The binder covered a patch of helices and loops on a DUF4259 domain-containing protein from Longimicrobium sp., a surface that mixed hydrophobic side chains with aspartates and exposed backbone. The binder was a nanobody, numbered here sequentially along its chain, as is the target. All structures and changes in binding were predicted by computation, and none was confirmed by measurement.

Target sequence: MGAWGAGSFDNDDAVDWLADLEHARDLAPIDAAFATVTGEGEPGEPEASVAIAAAEVVAAIDGRPLADLPGEIVDWMASARLQPDPGLTERARAAVQRVRSSSGLKVLWGEGDPAEWYGHIDDLLGRLG

Starting nanobody: QVQLQESGGGLVQPGGSLRLSCAASGRTISDAIVSWFRQAPGKEREFVAVAIGPNDNKFYADSVQGRFTVSRDDAKNTVYLQMNSLKPEDTAVYYCAILVKNDDGPGRQYWGQGTQVTVSA

This is the structural model for those sequences.
Amino acid sequence: MGAWGAGSFDNDDAVDWLADLEHARDLAPIDAAFATVTGEGEPGEPEASVAIAAAEVVAAIDGRPLADLPGEIVDWMASARLQPDPGLTERARAAVQRVRSSSGLKVLWGEGDPAEWYGHIDDLLGRLG
Amino acid sequence: QVQLQESGGGLVQPGGSLRLSCAASGRTISDAIVSWFRQAPGKEREFVAVAIGPNDNKFYADSVQGRFTVSRDDAKNTVYLQMNSLKPEDTAVYYCAILVKNDDGPGRQYWGQGTQVTVSA
């Protein structure tokens, strides 16, 4: 019920987080998402899903968005005071790498056909530079 | 069908100036996020500048800050990159890209073909 595909926005946690992002005026929700997966302990599925969504926003800020980017992200980028920031991109890469190597999402998708999920994650990592 | 065409590249001496144009067809760009990227031989494509929609927010890579300026002419559906105080390190193919959405639809990004800028003595 929480996910319908392996894509970055194919789950309730990412979609719910987009609603929170849409109302923010800064990068705080994005950095908060990364903080939840780069600390001690294996990130759970919800935290990992949100971190991947936040990393997709960073990729979009860097001019390398997901092919079918949720319109809420475009609206937020148009309304927020944003600057591309190599430090933010580095934190996004670290978060995605952590989710890829050890997380509830890796557990979730590793049981079935993980190639699709790894394909999405590796595409995102490539877009983060 | 959205198409982007860059123009205005060329050969210029260090310290010189060039103005690149990115003309869009198939869609208005007044509410688009327009970015400029560049790619030097043997290097990865890198961000140069972005102009964000109706709020007229503009951001630049550190390497070009203070030297490059983005602007737009909505009547001509065109975005410009004014490049001043050019350095040999600015030599690259320059690309524009736009990110747009329909009302409730997803964002889509489109790329131009690129224009060569060469800065040499």
């Amino acid at each position: 019920m929480g996910a319908w595909g392996a894509g970055s926005f194919d789950n309730d946690d990412a979609v719910d987080w987009l609603a929170d992002l849409e109302h923010a005026r800064d990068l705080a929700p994005i950095d908060a998402a990364f903080a939840t997966v780069t600390g001690e302990g294996e990130p759970g599925e919800p935290e990992a899903s949100v971190a991947i969504a936040a990393a997709e926003v960073v990729a979009a800020i860097d001019g390398r968005p997901l092919a079918d980017l949720p319109g809420e992200i475009v609206d937020w980028m148009a309304s927020a005071r944003l600057q591309p920031d190599p430090g933010l991109t580095e934190r996004a890469r670290a978060a995605v790498q952590r989710v890829r190597s050890s997380s509830g999402l890796k557990v979730l998708w590793g049981e079935g056909d993980p190639a699709e999920w790894y394909g999405h994650i590796d595409d995102l990592l490539g877009r983060l530079g | 069908q959205v198409q982007l065409q860059e123009s205005g590249g060329g050969l210029v001496q260090p310290g010189g100036s060039l103005r690149l144009s990115c003309a869009a067809s198939g869609r208005t760009i007044s509410d688009a996020i327009v970015s400029w990227f560049r790619q030097a031989p043997g290097k990865e494509r890198e961000f140069v500048a972005v102009a964000i929609g109706p709020n007229d927010n503009k951001f630049y890579a550190d390497s070009v800050q203070g030297r490059f300026t983005v602007s737009r002419d909505d009547a001509k559906n065109t975005v410009y990159l004014q490049m001043n105080s050019l350095k040999p390190e600015d030599t690259a193919v320059y690309y524009c890209a736009i990110l747009v959405k329909n009302d409730d639809g997803p964002g889509r990004q489109y790329w131009g073909q690129g224009t060569q800028v060469t800065v040499s003595a």

In the starting model, the binder's CDR3 lay along the target from Pro65 to Met77, with salt bridges from Lys101 to target Asp75 and from Arg108 to target Asp68. CDR1 touched the target's Met77, CDR2 reached its Ala78 and Leu82 to Pro84, and the framework met the loop around its Gly63. This design was the first lead, and each variant was made from, and compared with, the lead of the moment.

When Gly107Thr was introduced into CDR3, predicted binding declined sharply. The glycine had formed a backbone-to-backbone hydrogen bond with target Leu69, whereas the variant could not be placed on the target with confidence. Such a close approach of two backbones may leave little room for a branched side chain.

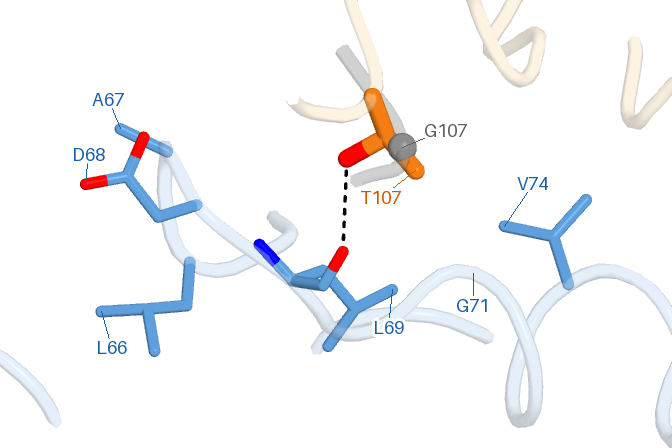
Gly107Thr near target Asp68, Leu69 and Val74, with the old side chain in gray, the new one in orange and target residues in blue. In every panel, a dashed line is a polar contact in that particular model; the text counts only contacts that most of the models share.

For Gly107Phe, the computed verdict was a severely impaired binder. No reliable binding mode emerged, so there was no evidence that the ring could exploit the hydrophobic target residues Leu69 and Val74 nearby.

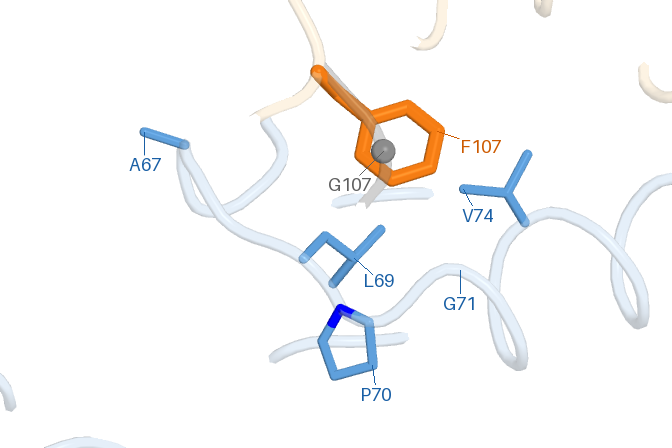
Gly107Phe beside target Leu69, Pro70 and Val74.

Asn57Ser with Gly107Met was expected to come out far behind the current lead. Asn57, in CDR2, had only grazed target Ala78 and Ala80, and the variant's placement was uncertain. The earlier results made the loss of glycine the likelier cause, although the two mutations were not separated.

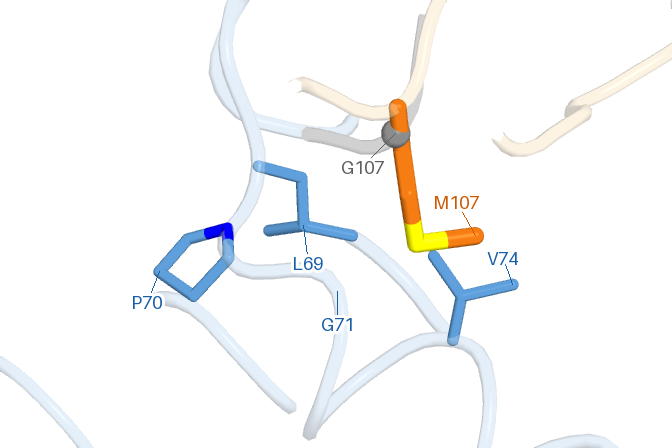
Gly107Met, laid onto the earlier design's pose, near target Leu69, Gly71 and Val74.

With Leu99Thr in CDR3, modelled binding fell steeply. The leucine had rested against target Leu69, Val74 and Met77, and the variant yielded no trustworthy complex. Threonine, shorter and more polar, was probably a poor match for this hydrophobic cluster.

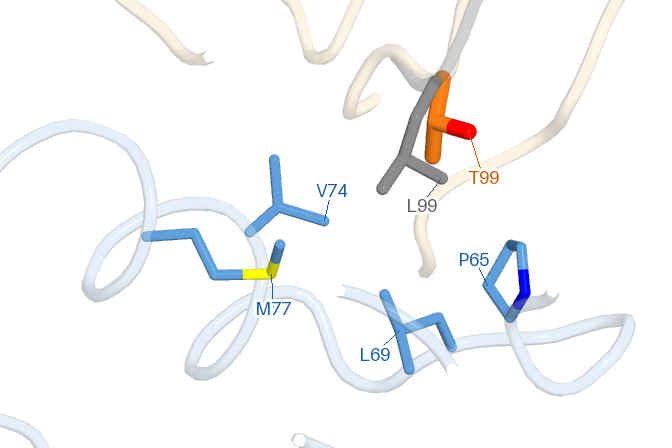
Leu99Thr among target Pro65, Leu69, Val74 and Met77.

Pro106Arg, also in CDR3, was predicted to be an improved binder. Proline had simply leaned on target Asp68, while arginine kept that contact and added a hydrogen bond to the aspartate's backbone. The binder's Gly105 also gained a backbone hydrogen bond with target Gly71, and its Ile52 reached target Met77. Removing proline's rigid ring may have let the loop settle closer. This variant became the current lead.

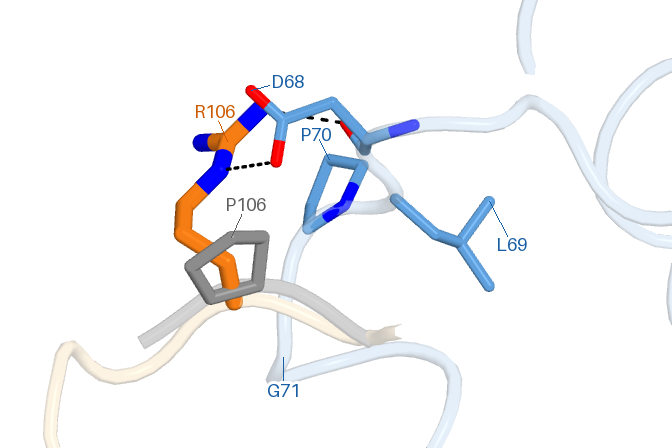
Pro106Arg beside target Asp68, Leu69 and Gly71.

The CDR3 pair Gly105His and Gln109Asn was expected to trail the current lead. Histidine retained the backbone hydrogen bond with target Gly71, and asparagine, like glutamine, hydrogen-bonded to the backbone of target Gly63 and touched Pro65. The contacts therefore did not explain the decline.

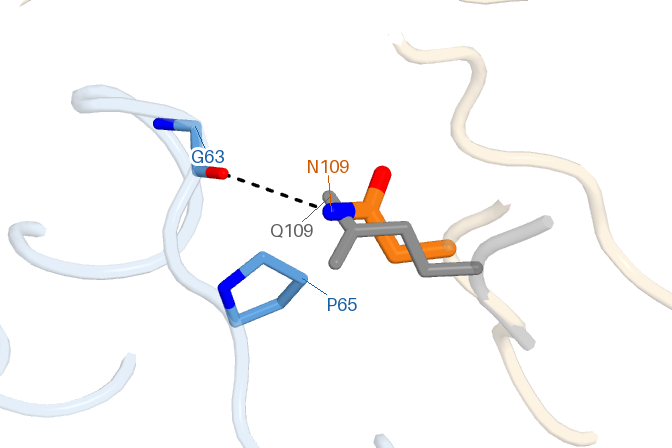
Gln109Asn next to target Gly63 and Pro65.

When Leu99Phe was introduced, predicted binding dropped a long way. In the current lead, leucine nestled against target Pro65, Leu69 and Val74, but with phenylalanine the binding mode was uncertain. Since both a smaller and a larger residue had fared badly, shape seemed to matter as well as hydrophobicity.

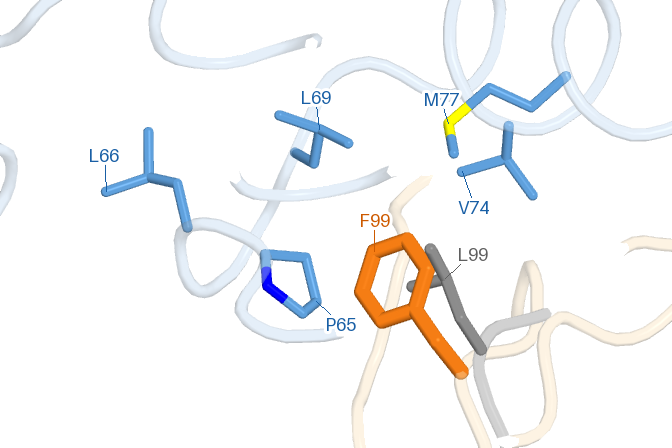
Leu99Phe facing target Pro65, Leu69 and Val74.

The computed verdict on Arg106Ile with Gly107Leu was a much poorer binder. The original residues had hydrogen-bonded to the backbone of target Asp68 and Leu69, respectively, and the variant could not be positioned reliably. Either mutation might have contributed, but every replacement of Gly107 had ended this way, suggesting a need for glycine's small size or backbone freedom.

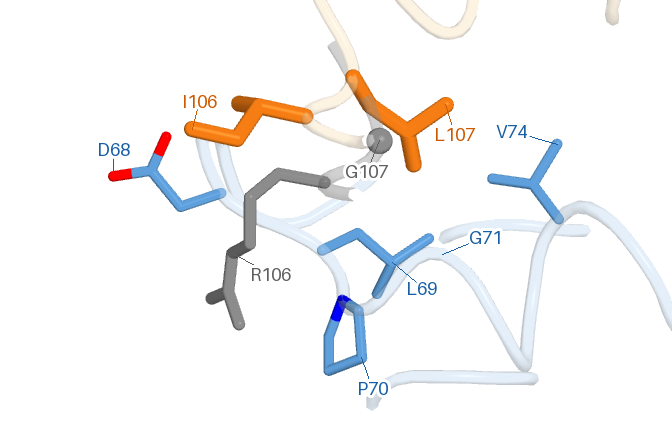
Arg106Ile and Gly107Leu near target Asp68, Leu69 and Val74.

Asp31Asn with Asn57Tyr was expected to come out ahead of the current lead. In CDR1, residue 31 went from brushing target Ala78 to resting against it. In CDR2, tyrosine turned a glancing contact into packing against target Ile61, Leu82, Gln83 and Pro84, while the binder's Phe59 lost touch with Gln83. A broad ring plausibly suited this largely nonpolar surface, though neither mutation could be credited alone. Both were carried forward.

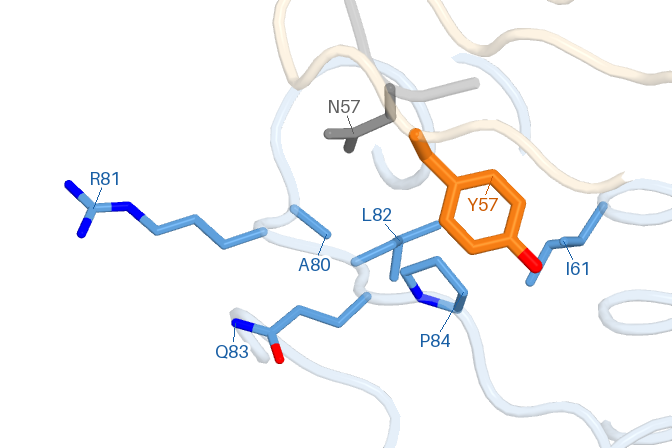
Asn57Tyr beside target Ile61, Leu82, Gln83 and Pro84.

On introducing Ile33Leu into CDR1, modelled binding improved. Isoleucine had contacted target Met77, and leucine reached Ile61 as well, although the binder's framework Phe47 lost contact with target Asp62. Moving the branch one carbon farther from the backbone apparently helped the side chain span both hydrophobic residues. This variant became the current lead.

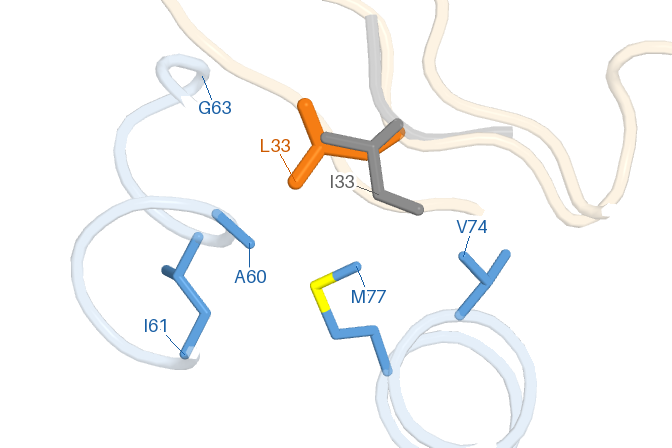
Ile33Leu near target Ile61 and Met77.

Gly53Glu with Arg106Glu was predicted to be a roughly equivalent binder. Residue 53, in CDR2, only skimmed target Ala78 in either form. Arg106 by then made a salt bridge with target Asp68 as well as its hydrogen bond, and glutamate kept neither. That a charge reversal was tolerated suggested these interactions were dispensable, unless the other mutation compensated. The lead was unchanged.

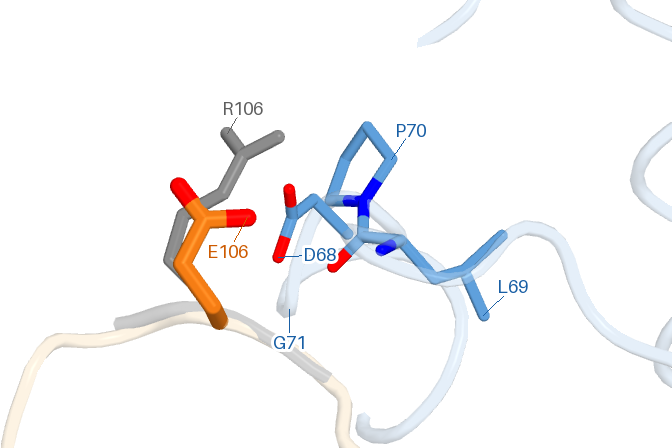
Arg106Glu near target Asp68, Leu69 and Pro70.

Tested again in this newer background, Leu99Phe was expected to fall far behind the current lead. The ring kept leucine's contacts with target Pro65, Leu69 and Val74 and added Met77, and the binder's Phe47, Val50 and Ile52 gained contacts too. However, Leu33 lost target Ile61, Arg106 lost its salt bridge, and Gln109 lost its hydrogen bond to target Gly63. The bulkier ring seemed to shift the whole interface, showing how added contacts can accompany a poorer fit.

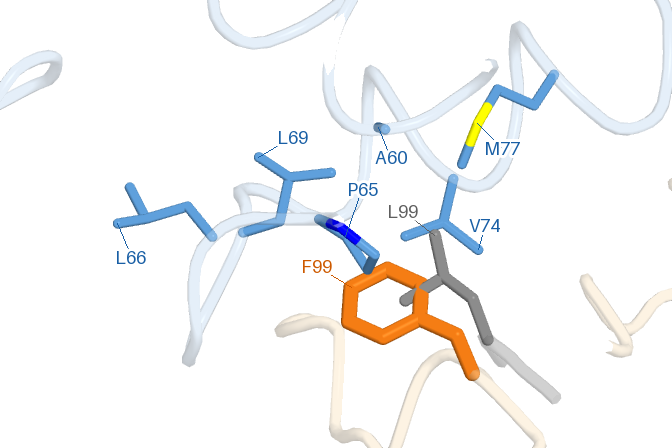
Leu99Phe among target Pro65, Leu69, Val74 and Met77.

When Asn55Gly and Arg106Gly were introduced together, predicted binding held about steady. Asn55, in CDR2, had hydrogen-bonded to the backbone of target Met77 and Ala80, whereas glycine made no lasting contact. Gly106 gave up the interactions with target Asp68. Exposed polar bonds compete with water and may add little, so the earlier gain at position 106 perhaps owed more to removing proline than to adding arginine. The current lead stayed.

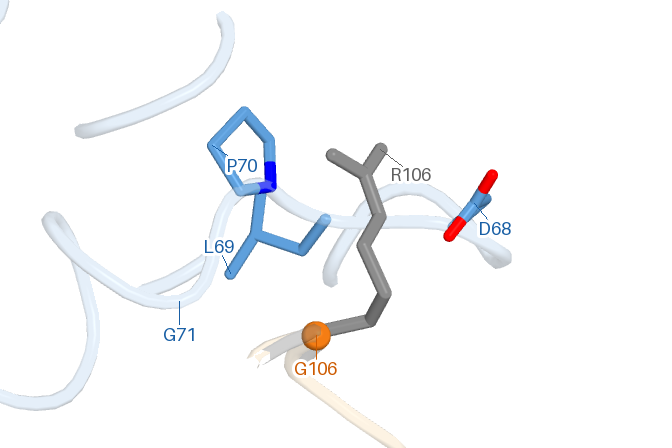
Arg106Gly near target Asp68, Leu69 and Gly71.

For Tyr57Leu with Lys101Ser, the computed verdict was a greatly weakened binder. Of tyrosine's partners on the target, leucine kept only Leu82. Serine stayed against target Gly71 and Val74 and hydrogen-bonded to the Gly71 backbone, but lost the salt bridge with Asp75. The binder's Asn31, Leu33 and Asn55 also lost contacts, while Phe47 and Phe59 gained some. The missing ring, the missing charge or both could have been responsible.

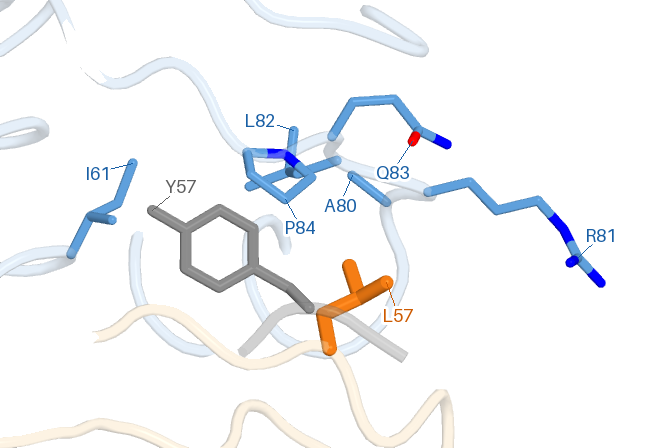
Tyr57Leu near target Ile61, Leu82 and Pro84.

Leu33Phe was expected to come out behind the current lead. Phenylalanine kept the contact with target Met77 but, like isoleucine earlier, missed Ile61. The binder's Asn31 also slipped off target Ala78, while its Leu99 gained Met77. Leucine's shape apparently served this site better than extra bulk.

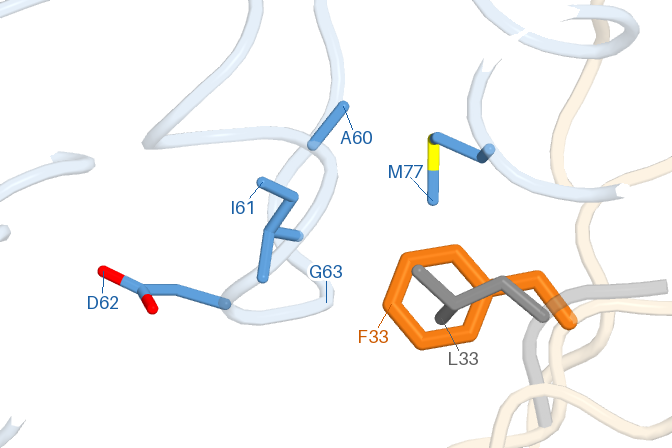
Leu33Phe beside target Ile61 and Met77.

The best design overall carried Asp31Asn, Ile33Leu, Asn57Tyr and Pro106Arg. It was predicted to bind far better than the starting nanobody, and its interface was modelled with confidence.

Final nanobody: QVQLQESGGGLVQPGGSLRLSCAASGRTISNALVSWFRQAPGKEREFVAVAIGPNDYKFYADSVQGRFTVSRDDAKNTVYLQMNSLKPEDTAVYYCAILVKNDDGRGRQYWGQGTQVTVSA

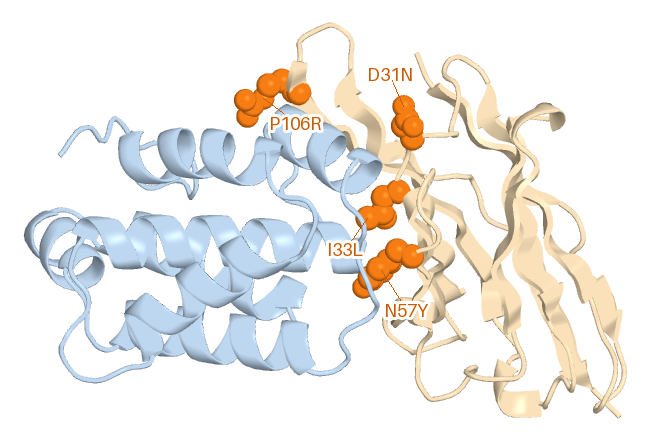
The final complex, with the target in pale blue, the binder in pale orange and the side chains that differ from the start as orange spheres.

For this target, the predictions favored well-fitted hydrophobic side chains and a close backbone approach by CDR3. They called for glycine at binder position 107, hydrogen-bonded to target Leu69, for leucine at 99 against target Pro65, Leu69 and Val74, and for leucine at 33 spanning target Ile61 and Met77. They also supported tyrosine at 57 across target Ile61 and Leu82 to Pro84, asparagine at 31 against target Ala78, and lysine at 101 paired with target Asp75, though these were only changed in combinations. Position 106 did better with arginine than proline, yet accepted glutamate or glycine in double mutants. The predictions argued against any side chain at 107, threonine at 99, phenylalanine at 99 or 33, and the pairs Gly105His with Gln109Asn and Tyr57Leu with Lys101Ser.